The starting design was a nanobody of 118 residues directed against a BolA family protein from an unclassified Polynucleobacter. It sat across a helix and the neighboring strands of the target, touching it with all three CDRs and part of the framework. Every structure and every effect on binding described here was inferred by computation, and none was observed in an experiment.

Target sequence: MDTSNSTSRNGRIDKYEVALKQALPIDSLKIEDESHLHAGHVGAQGGAGHYRIFIKTPAFNGLTRVQQHRLVYDALSAWMPDEIHALAIVIQ

Starting nanobody sequence: EVQLQESGGGLVQAGGSLRLSCAASGSSIKDMNVGWYRQAPGKQREVVAVIYLGGIIKYVDSVKGRFTISRDNAKNTVYLQMNSLKPEDTAVYYCNVEDPLSDFYSEWGKGTLVTVSS

Residues are numbered sequentially along each chain, without an antibody numbering scheme. In CDR2, Tyr52, Leu53 and Ile56 gathered around the target's helical Tyr73, which also formed a hydrogen bond with Asn33 of CDR1. In CDR3, Pro100 and Leu101 met the target's His69, Asp103 made a salt bridge with its Arg52, and Phe104 lay among its His38, His50 and strand residues Ala86 to Ala88. The framework residues Gln44, Arg45, Val47 and Trp108 rested against target loops.

The first mutant changed methionine 32 to leucine in CDR1 and serine 102 to arginine in CDR3, and the calculation strongly disfavored it. Neither position held a steady contact with the target before or after, so the contacts did not explain the result. An effect on loop shape was possible, but it could not be assigned to either substitution. The starting sequence remained the working design.

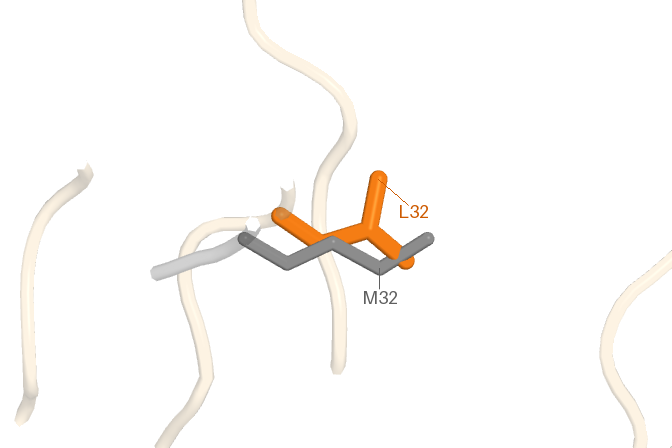
Methionine 32 to leucine, with the old side chain in gray and the new in orange; target residues, blue in these close-ups, are too distant to be drawn here. The close-ups each come from a single predicted structure, whose polar contacts are dashed; a bond that most other predictions lack is treated as absent in the text.

Changing leucine 101 to methionine and serine 106 to threonine, both in CDR3, gave a mutant that the calculation favored. Leu101 had rested against the target's Arg65 and His69, and the longer, more flexible methionine reached Val66 as well. Ser106 had only grazed the target's His41, whereas threonine, with its extra methyl group, settled against it. Backbone hydrogen bonds from the binder's Arg45 and Pro100 to the target's Gln45 and His69, respectively, were lost. Fuller nonpolar contact may have outweighed them, although neither substitution could be credited alone. Both were carried into the working design.

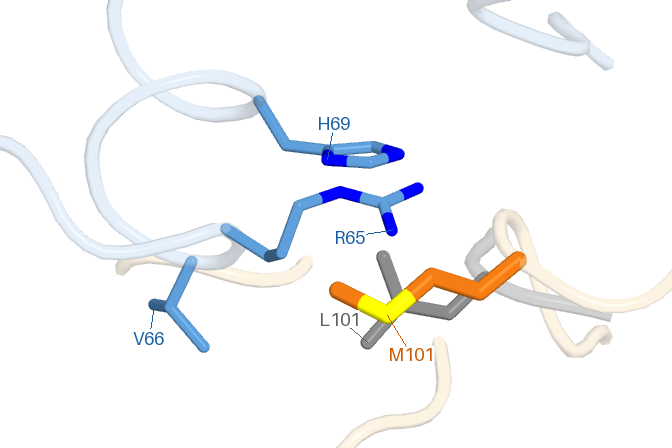
Leucine 101 to methionine, shown with the target's Arg65, Val66 and His69.

Proline 100 to valine, in CDR3, was favored by the calculation. Proline had leaned on the target's helical His69, while valine turned to Leu87 on the strand, a natural partner for a small branched hydrocarbon. Elsewhere, the binder's Glu98 gained hydrogen bonds to the target's His50 and His85, and framework Tyr37 met the target's Gly43, though Asn33 lost its bond to Tyr73. Removing the proline ring may have let the loop settle more closely on the strands. Val100 joined the working design.

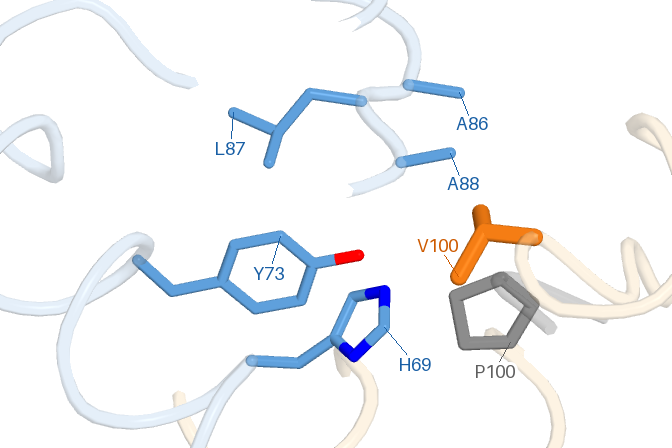
Proline 100 to valine, shown with the target's His69, Tyr73, Ala86, Leu87 and Ala88.

The calculation neither favored nor disfavored glycine 55 to arginine in CDR2. Glycine had made only glancing contact with the target's Arg70; arginine lay against that residue and formed a salt bridge with Asp74. Its neighbors shifted too, with the binder's Leu53 taking over contacts to Arg70 from Gly54 and Ile56. The cost of ordering a long side chain beside another positive charge may have canceled the value of the salt bridge. The working design kept Gly55.

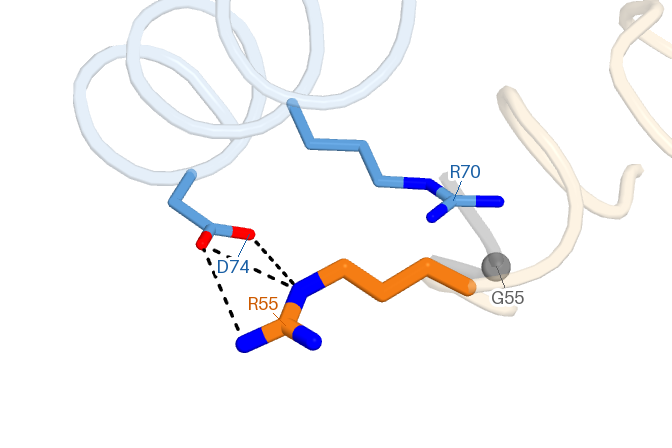
Glycine 55 to arginine, shown with the target's Arg70 and Asp74.

Phenylalanine 104 to tryptophan, in CDR3, was strongly disfavored. The indole kept the phenyl ring's contacts with the target's His38, His50, Ala86, Leu87 and Ala88, and added both a contact with Tyr51 and a hydrogen bond to Glu34. In the framework, however, Tyr37 and Gln44 came away from the target's Gly43 and Gln45. The larger ring may have been accommodated only by displacing the binder from that loop, so a richer set of local contacts did not mean stronger predicted binding. Phe104 stayed.

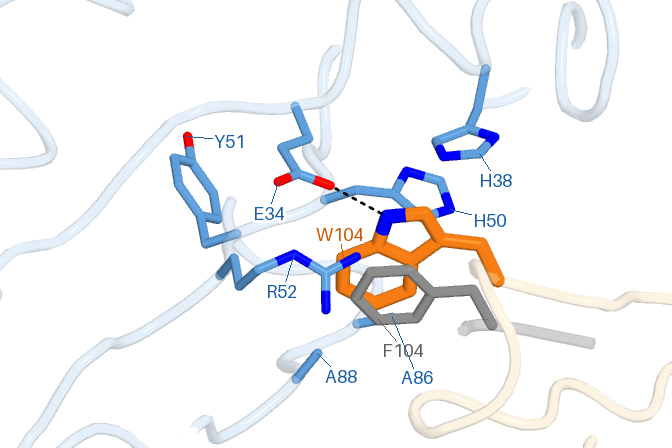
Phenylalanine 104 to tryptophan, shown with the target's Glu34, His38, His50, Tyr51, Arg52, Ala86 and Ala88.

With phenylalanine 104 changed to serine, the mutant was heavily disfavored by the calculation. No reliable placement on the target emerged, so new contacts could not be described. A small hydroxyl side chain could hardly replace the broad surface that the ring had offered to the target's histidines and strand, which suggested that Phe104 was an anchor. The working design was unchanged.

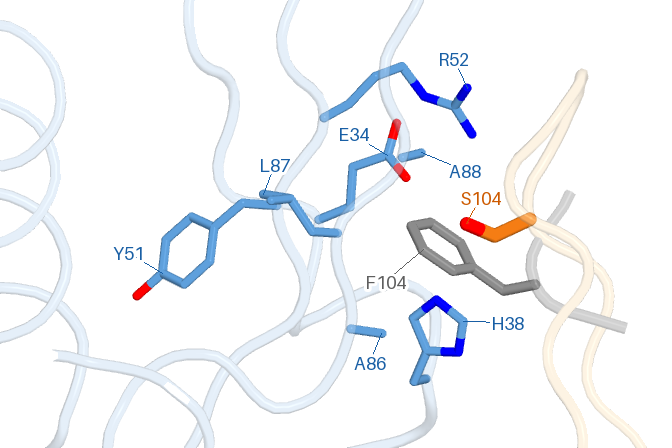
Phenylalanine 104 to serine, shown with the target's Glu34, His38, Tyr51, Arg52, Ala86, Leu87 and Ala88.

A double mutant, asparagine 33 to arginine in CDR1 and tyrosine 52 to histidine in CDR2, was strongly disfavored. Asn33 had been only lightly in touch with the target's Tyr73 and Ala86, while Tyr52 had lain against Tyr73 and Met80. The mutant's position on the target was uncertain. A long charged chain might have crowded the interface, or a smaller, more polar ring might have covered Met80 poorly, but the two effects could not be separated. Neither substitution was kept.

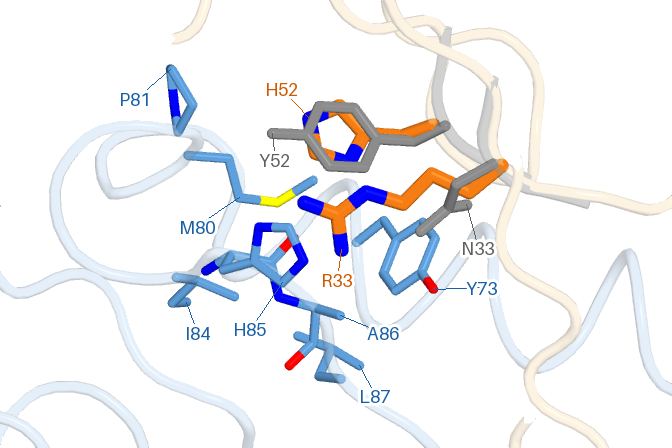
Tyrosine 52 to histidine and asparagine 33 to arginine, laid onto the earlier design's pose with the target's Tyr73, Met80, Pro81 and Ile84 to Leu87.

The calculation favored isoleucine 56 to leucine in CDR2. Isoleucine had touched the target's Arg70, Tyr73 and Asp74, and leucine kept Arg70 and Tyr73 while letting go of the acidic residue. The binder's Lys58 also lost its packing against the target's Ser77 and Pro81. Since contacts were only lost, they offered no clear explanation; moving the branch one carbon outward may simply have fitted the helix surface with less strain. Leu56 entered the working design.

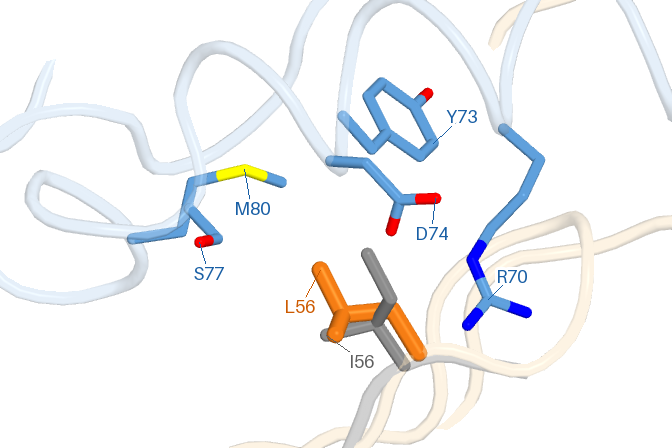
Isoleucine 56 to leucine, shown with the target's Arg70, Tyr73, Asp74, Ser77 and Met80.

Glutamate 98 to glutamine, in CDR3, was sharply disfavored. The carboxylate had hydrogen-bonded to the target's His50 and His85, whereas the amide bonded to the backbone of His85 and touched Ala86. The binder's Val100 lost its hold on the target's Leu87 and Ala88, and new contacts from Asn33, Tyr37 and Gln44 did not compensate. Glutamine is nearly the same size as glutamate but is neutral and trades an accepting oxygen for a donor group, so the histidine pair appeared to need the carboxylate itself. Glu98 was retained.

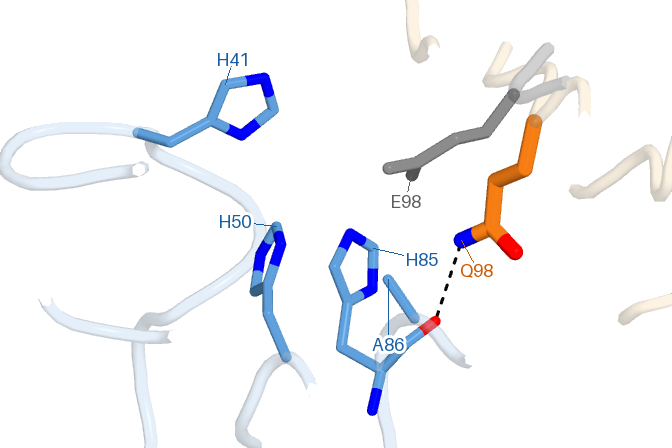
Glutamate 98 to glutamine, shown with the target's His41, His50, His85 and Ala86.

Changing valine 100 to tyrosine in CDR3 produced a mutant that the calculation strongly disfavored. Tyrosine touched the same target residues as valine, Leu87 and Ala88. Around it, however, Glu98 lost its bond to the target's His50, Phe104 parted from Leu87, and Tyr37 left Gly43, while Lys58 regained Pro81. The site seemed to suit a compact side chain, with proline perhaps too constraining and tyrosine bulky enough to push its neighbors away. The working design kept valine.

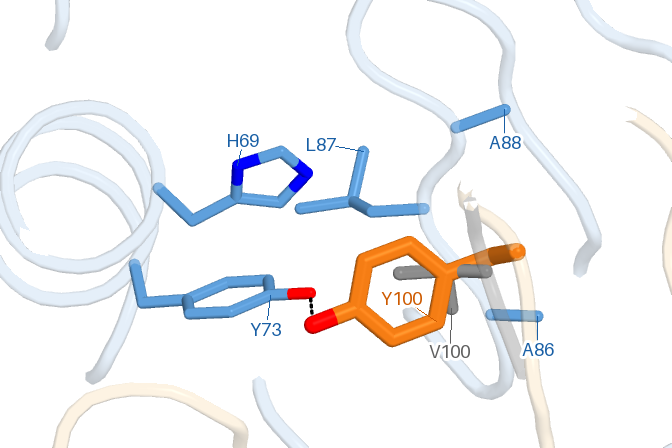
Valine 100 to tyrosine, shown with the target's His69, Tyr73, Ala86, Leu87 and Ala88.

Glycine 54 to leucine, in CDR2, was also disfavored by a wide margin. Leucine preserved glycine's backbone hydrogen bond to the target's Arg70 and added side-chain contacts with Val66, Gln67 and Arg70. Despite further gains by Asn33, Tyr37 and Leu53, the binder's Glu98 lost its bonds to both target histidines, and Val100 left the target's Leu87. A side chain here may have altered the CDR2 turn or tilted the binder, gaining contact on the helix at the expense of the strands. Gly54 remained.

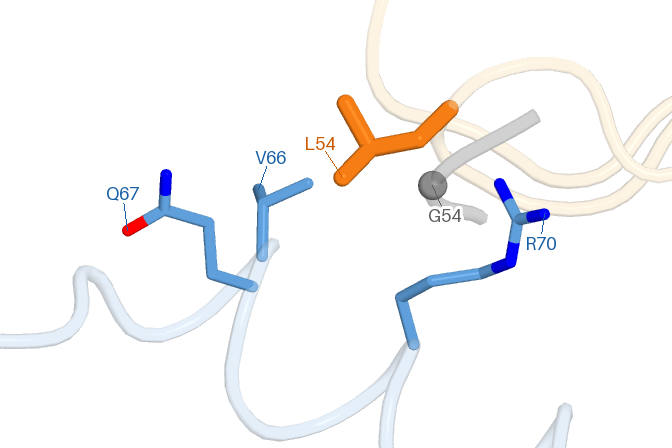
Glycine 54 to leucine, shown with the target's Val66, Gln67 and Arg70.

The calculation strongly disfavored phenylalanine 104 to leucine. Of the target residues around the ring, leucine reached only His50, giving up His38 and the stretch from Ala86 to Ala88. The binder's Glu98 also lost its histidine bonds, and Tyr37 left the target's Gly43, with smaller-looking gains at Asn33 and Lys58. Hydrophobicity alone was evidently insufficient. Taken with tryptophan and serine, this pointed to a site matched to the size and flatness of a phenyl ring, and Phe104 was kept.

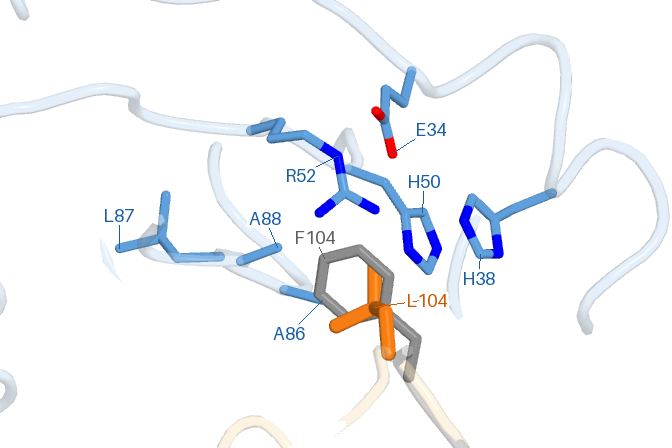
Phenylalanine 104 to leucine, shown with the target's Glu34, His38, His50, Arg52, Ala86, Leu87 and Ala88.

Tyrosine 52 to leucine, in CDR2, was heavily disfavored. Tyrosine had spanned the target's Tyr73 and Met80, and with leucine the complex could not be modeled with confidence. Aromatic rings associate well with other rings and with methionine sulfur, and a shorter aliphatic chain probably could not serve both partners. Tyr52 stayed in the working design.

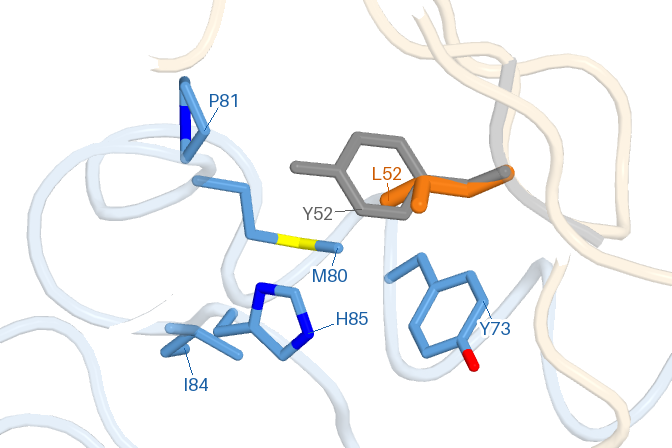
Tyrosine 52 to leucine, laid onto the earlier design's pose with the target's Tyr73, Met80, Pro81, Ile84 and His85.

A mutant combining tyrosine 52 to arginine in CDR2 with methionine 101 to leucine in CDR3 was strongly disfavored by the calculation. It replaced the ring facing the target's Tyr73 and Met80 and restored the original residue beside the target's His69. No dependable binding arrangement was found. Leu101 had been compatible with the starting pose, making arginine the likelier cause, though this mutant alone could not show it. Neither change was adopted.

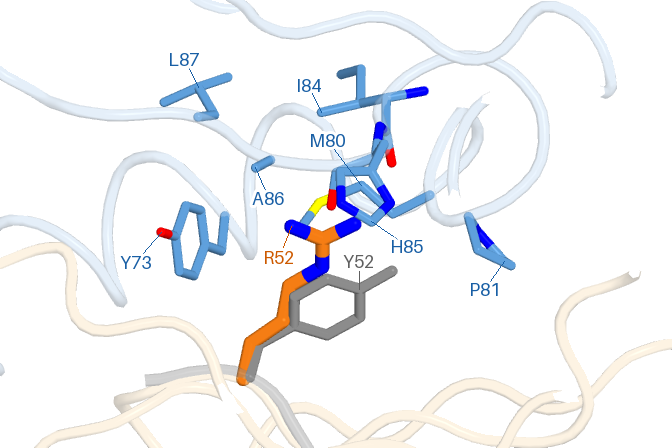
Tyrosine 52 to arginine, laid onto the earlier design's pose with the target's Tyr73, Met80, Pro81 and Ile84 to Leu87.

Made on its own, tyrosine 52 to arginine was strongly disfavored as well. The binder again lacked a well-defined position, so this substitution sufficed for the predicted loss even with Met101 present. Arginine can stack on an aromatic ring, but its charge was probably costly to bury beside the target's Tyr73 and Met80. Like the leucine and histidine mutants, it was consistent with a need for a large, uncharged ring, and tyrosine was retained.

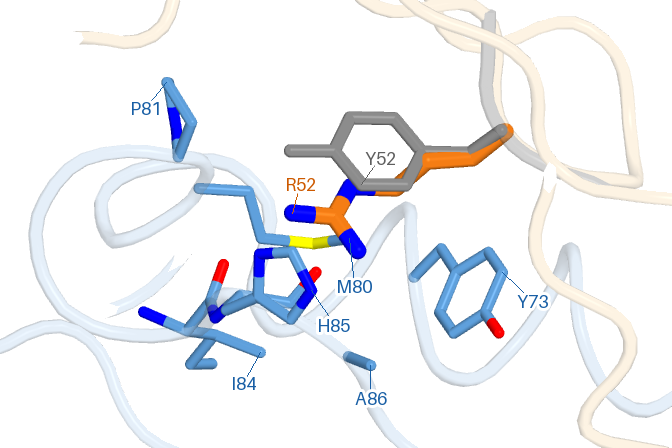
Tyrosine 52 to arginine, laid onto the earlier design's pose with the target's Tyr73, Met80, Pro81, Ile84, His85 and Ala86.

For leucine 56 to tyrosine in CDR2, the calculation returned a strongly disfavored result. Leucine had fitted against the target's Arg70 and Tyr73, whereas the tyrosine mutant could not be placed reliably. Since both isoleucine and leucine had been accommodated, the long, rigid ring was plausibly too large for this spot on the helix. Leu56 was kept.

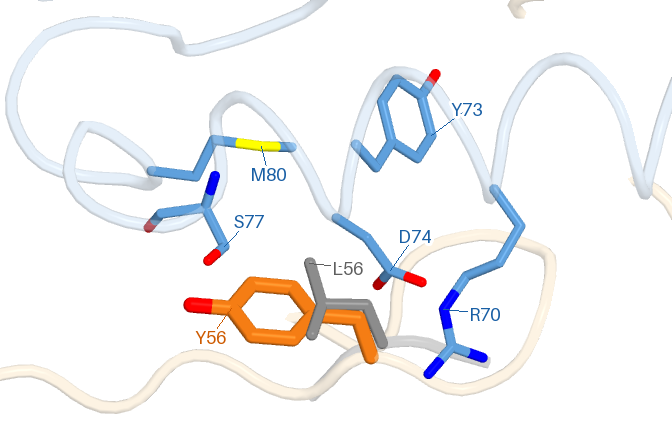
Leucine 56 to tyrosine, laid onto the earlier design's pose with the target's Arg70, Tyr73, Asp74, Ser77 and Met80.

The best design overall carried four substitutions: isoleucine 56 to leucine, proline 100 to valine, leucine 101 to methionine and serine 106 to threonine. The calculation strongly favored it over the start, and its interface was predicted with confidence.

Final nanobody sequence: EVQLQESGGGLVQAGGSLRLSCAASGSSIKDMNVGWYRQAPGKQREVVAVIYLGGLIKYVDSVKGRFTISRDNAKNTVYLQMNSLKPEDTAVYYCNVEDVMSDFYTEWGKGTLVTVSS

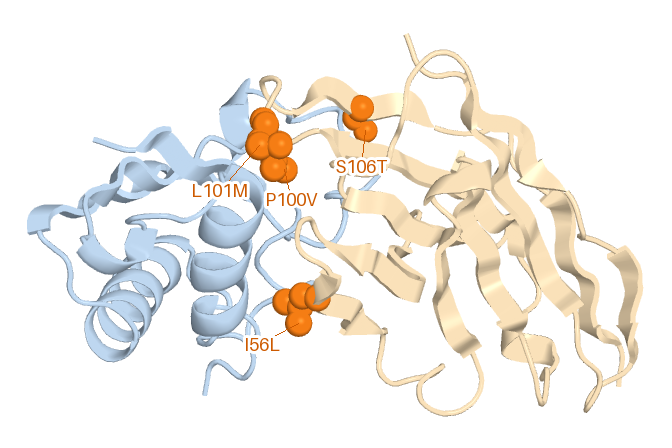
The whole final complex, with the target in pale blue, the binder in pale orange and the side chains that differ from the start as orange spheres.

On the target's strands, the predictions favored phenylalanine at binder position 104 among His38, His50 and Ala86 to Ala88, a compact valine at 100 against Leu87 and Ala88, and a carboxylate at 98 for His50 and His85. Along the helix, they favored tyrosine at 52 against Tyr73 and Met80, leucine at 56 against Arg70 and Tyr73, and glycine at 54. Methionine at 101, beside His69, and threonine at 106 were supported only as a pair. The salt bridge from the binder's Asp103 to the target's Arg52 persisted, as did contacts from Leu53, Lys58 and the framework, but these positions were never varied.

The predictions argued against resizing the ring at 104, replacing the ring at 52 with an aliphatic or charged chain, neutralizing 98, or adding bulk at 54, 56 or 100. They favored modest changes in side-chain shape that kept CDR3 seated on the strands, and gave no reward for new local contacts that loosened the rest of the interface.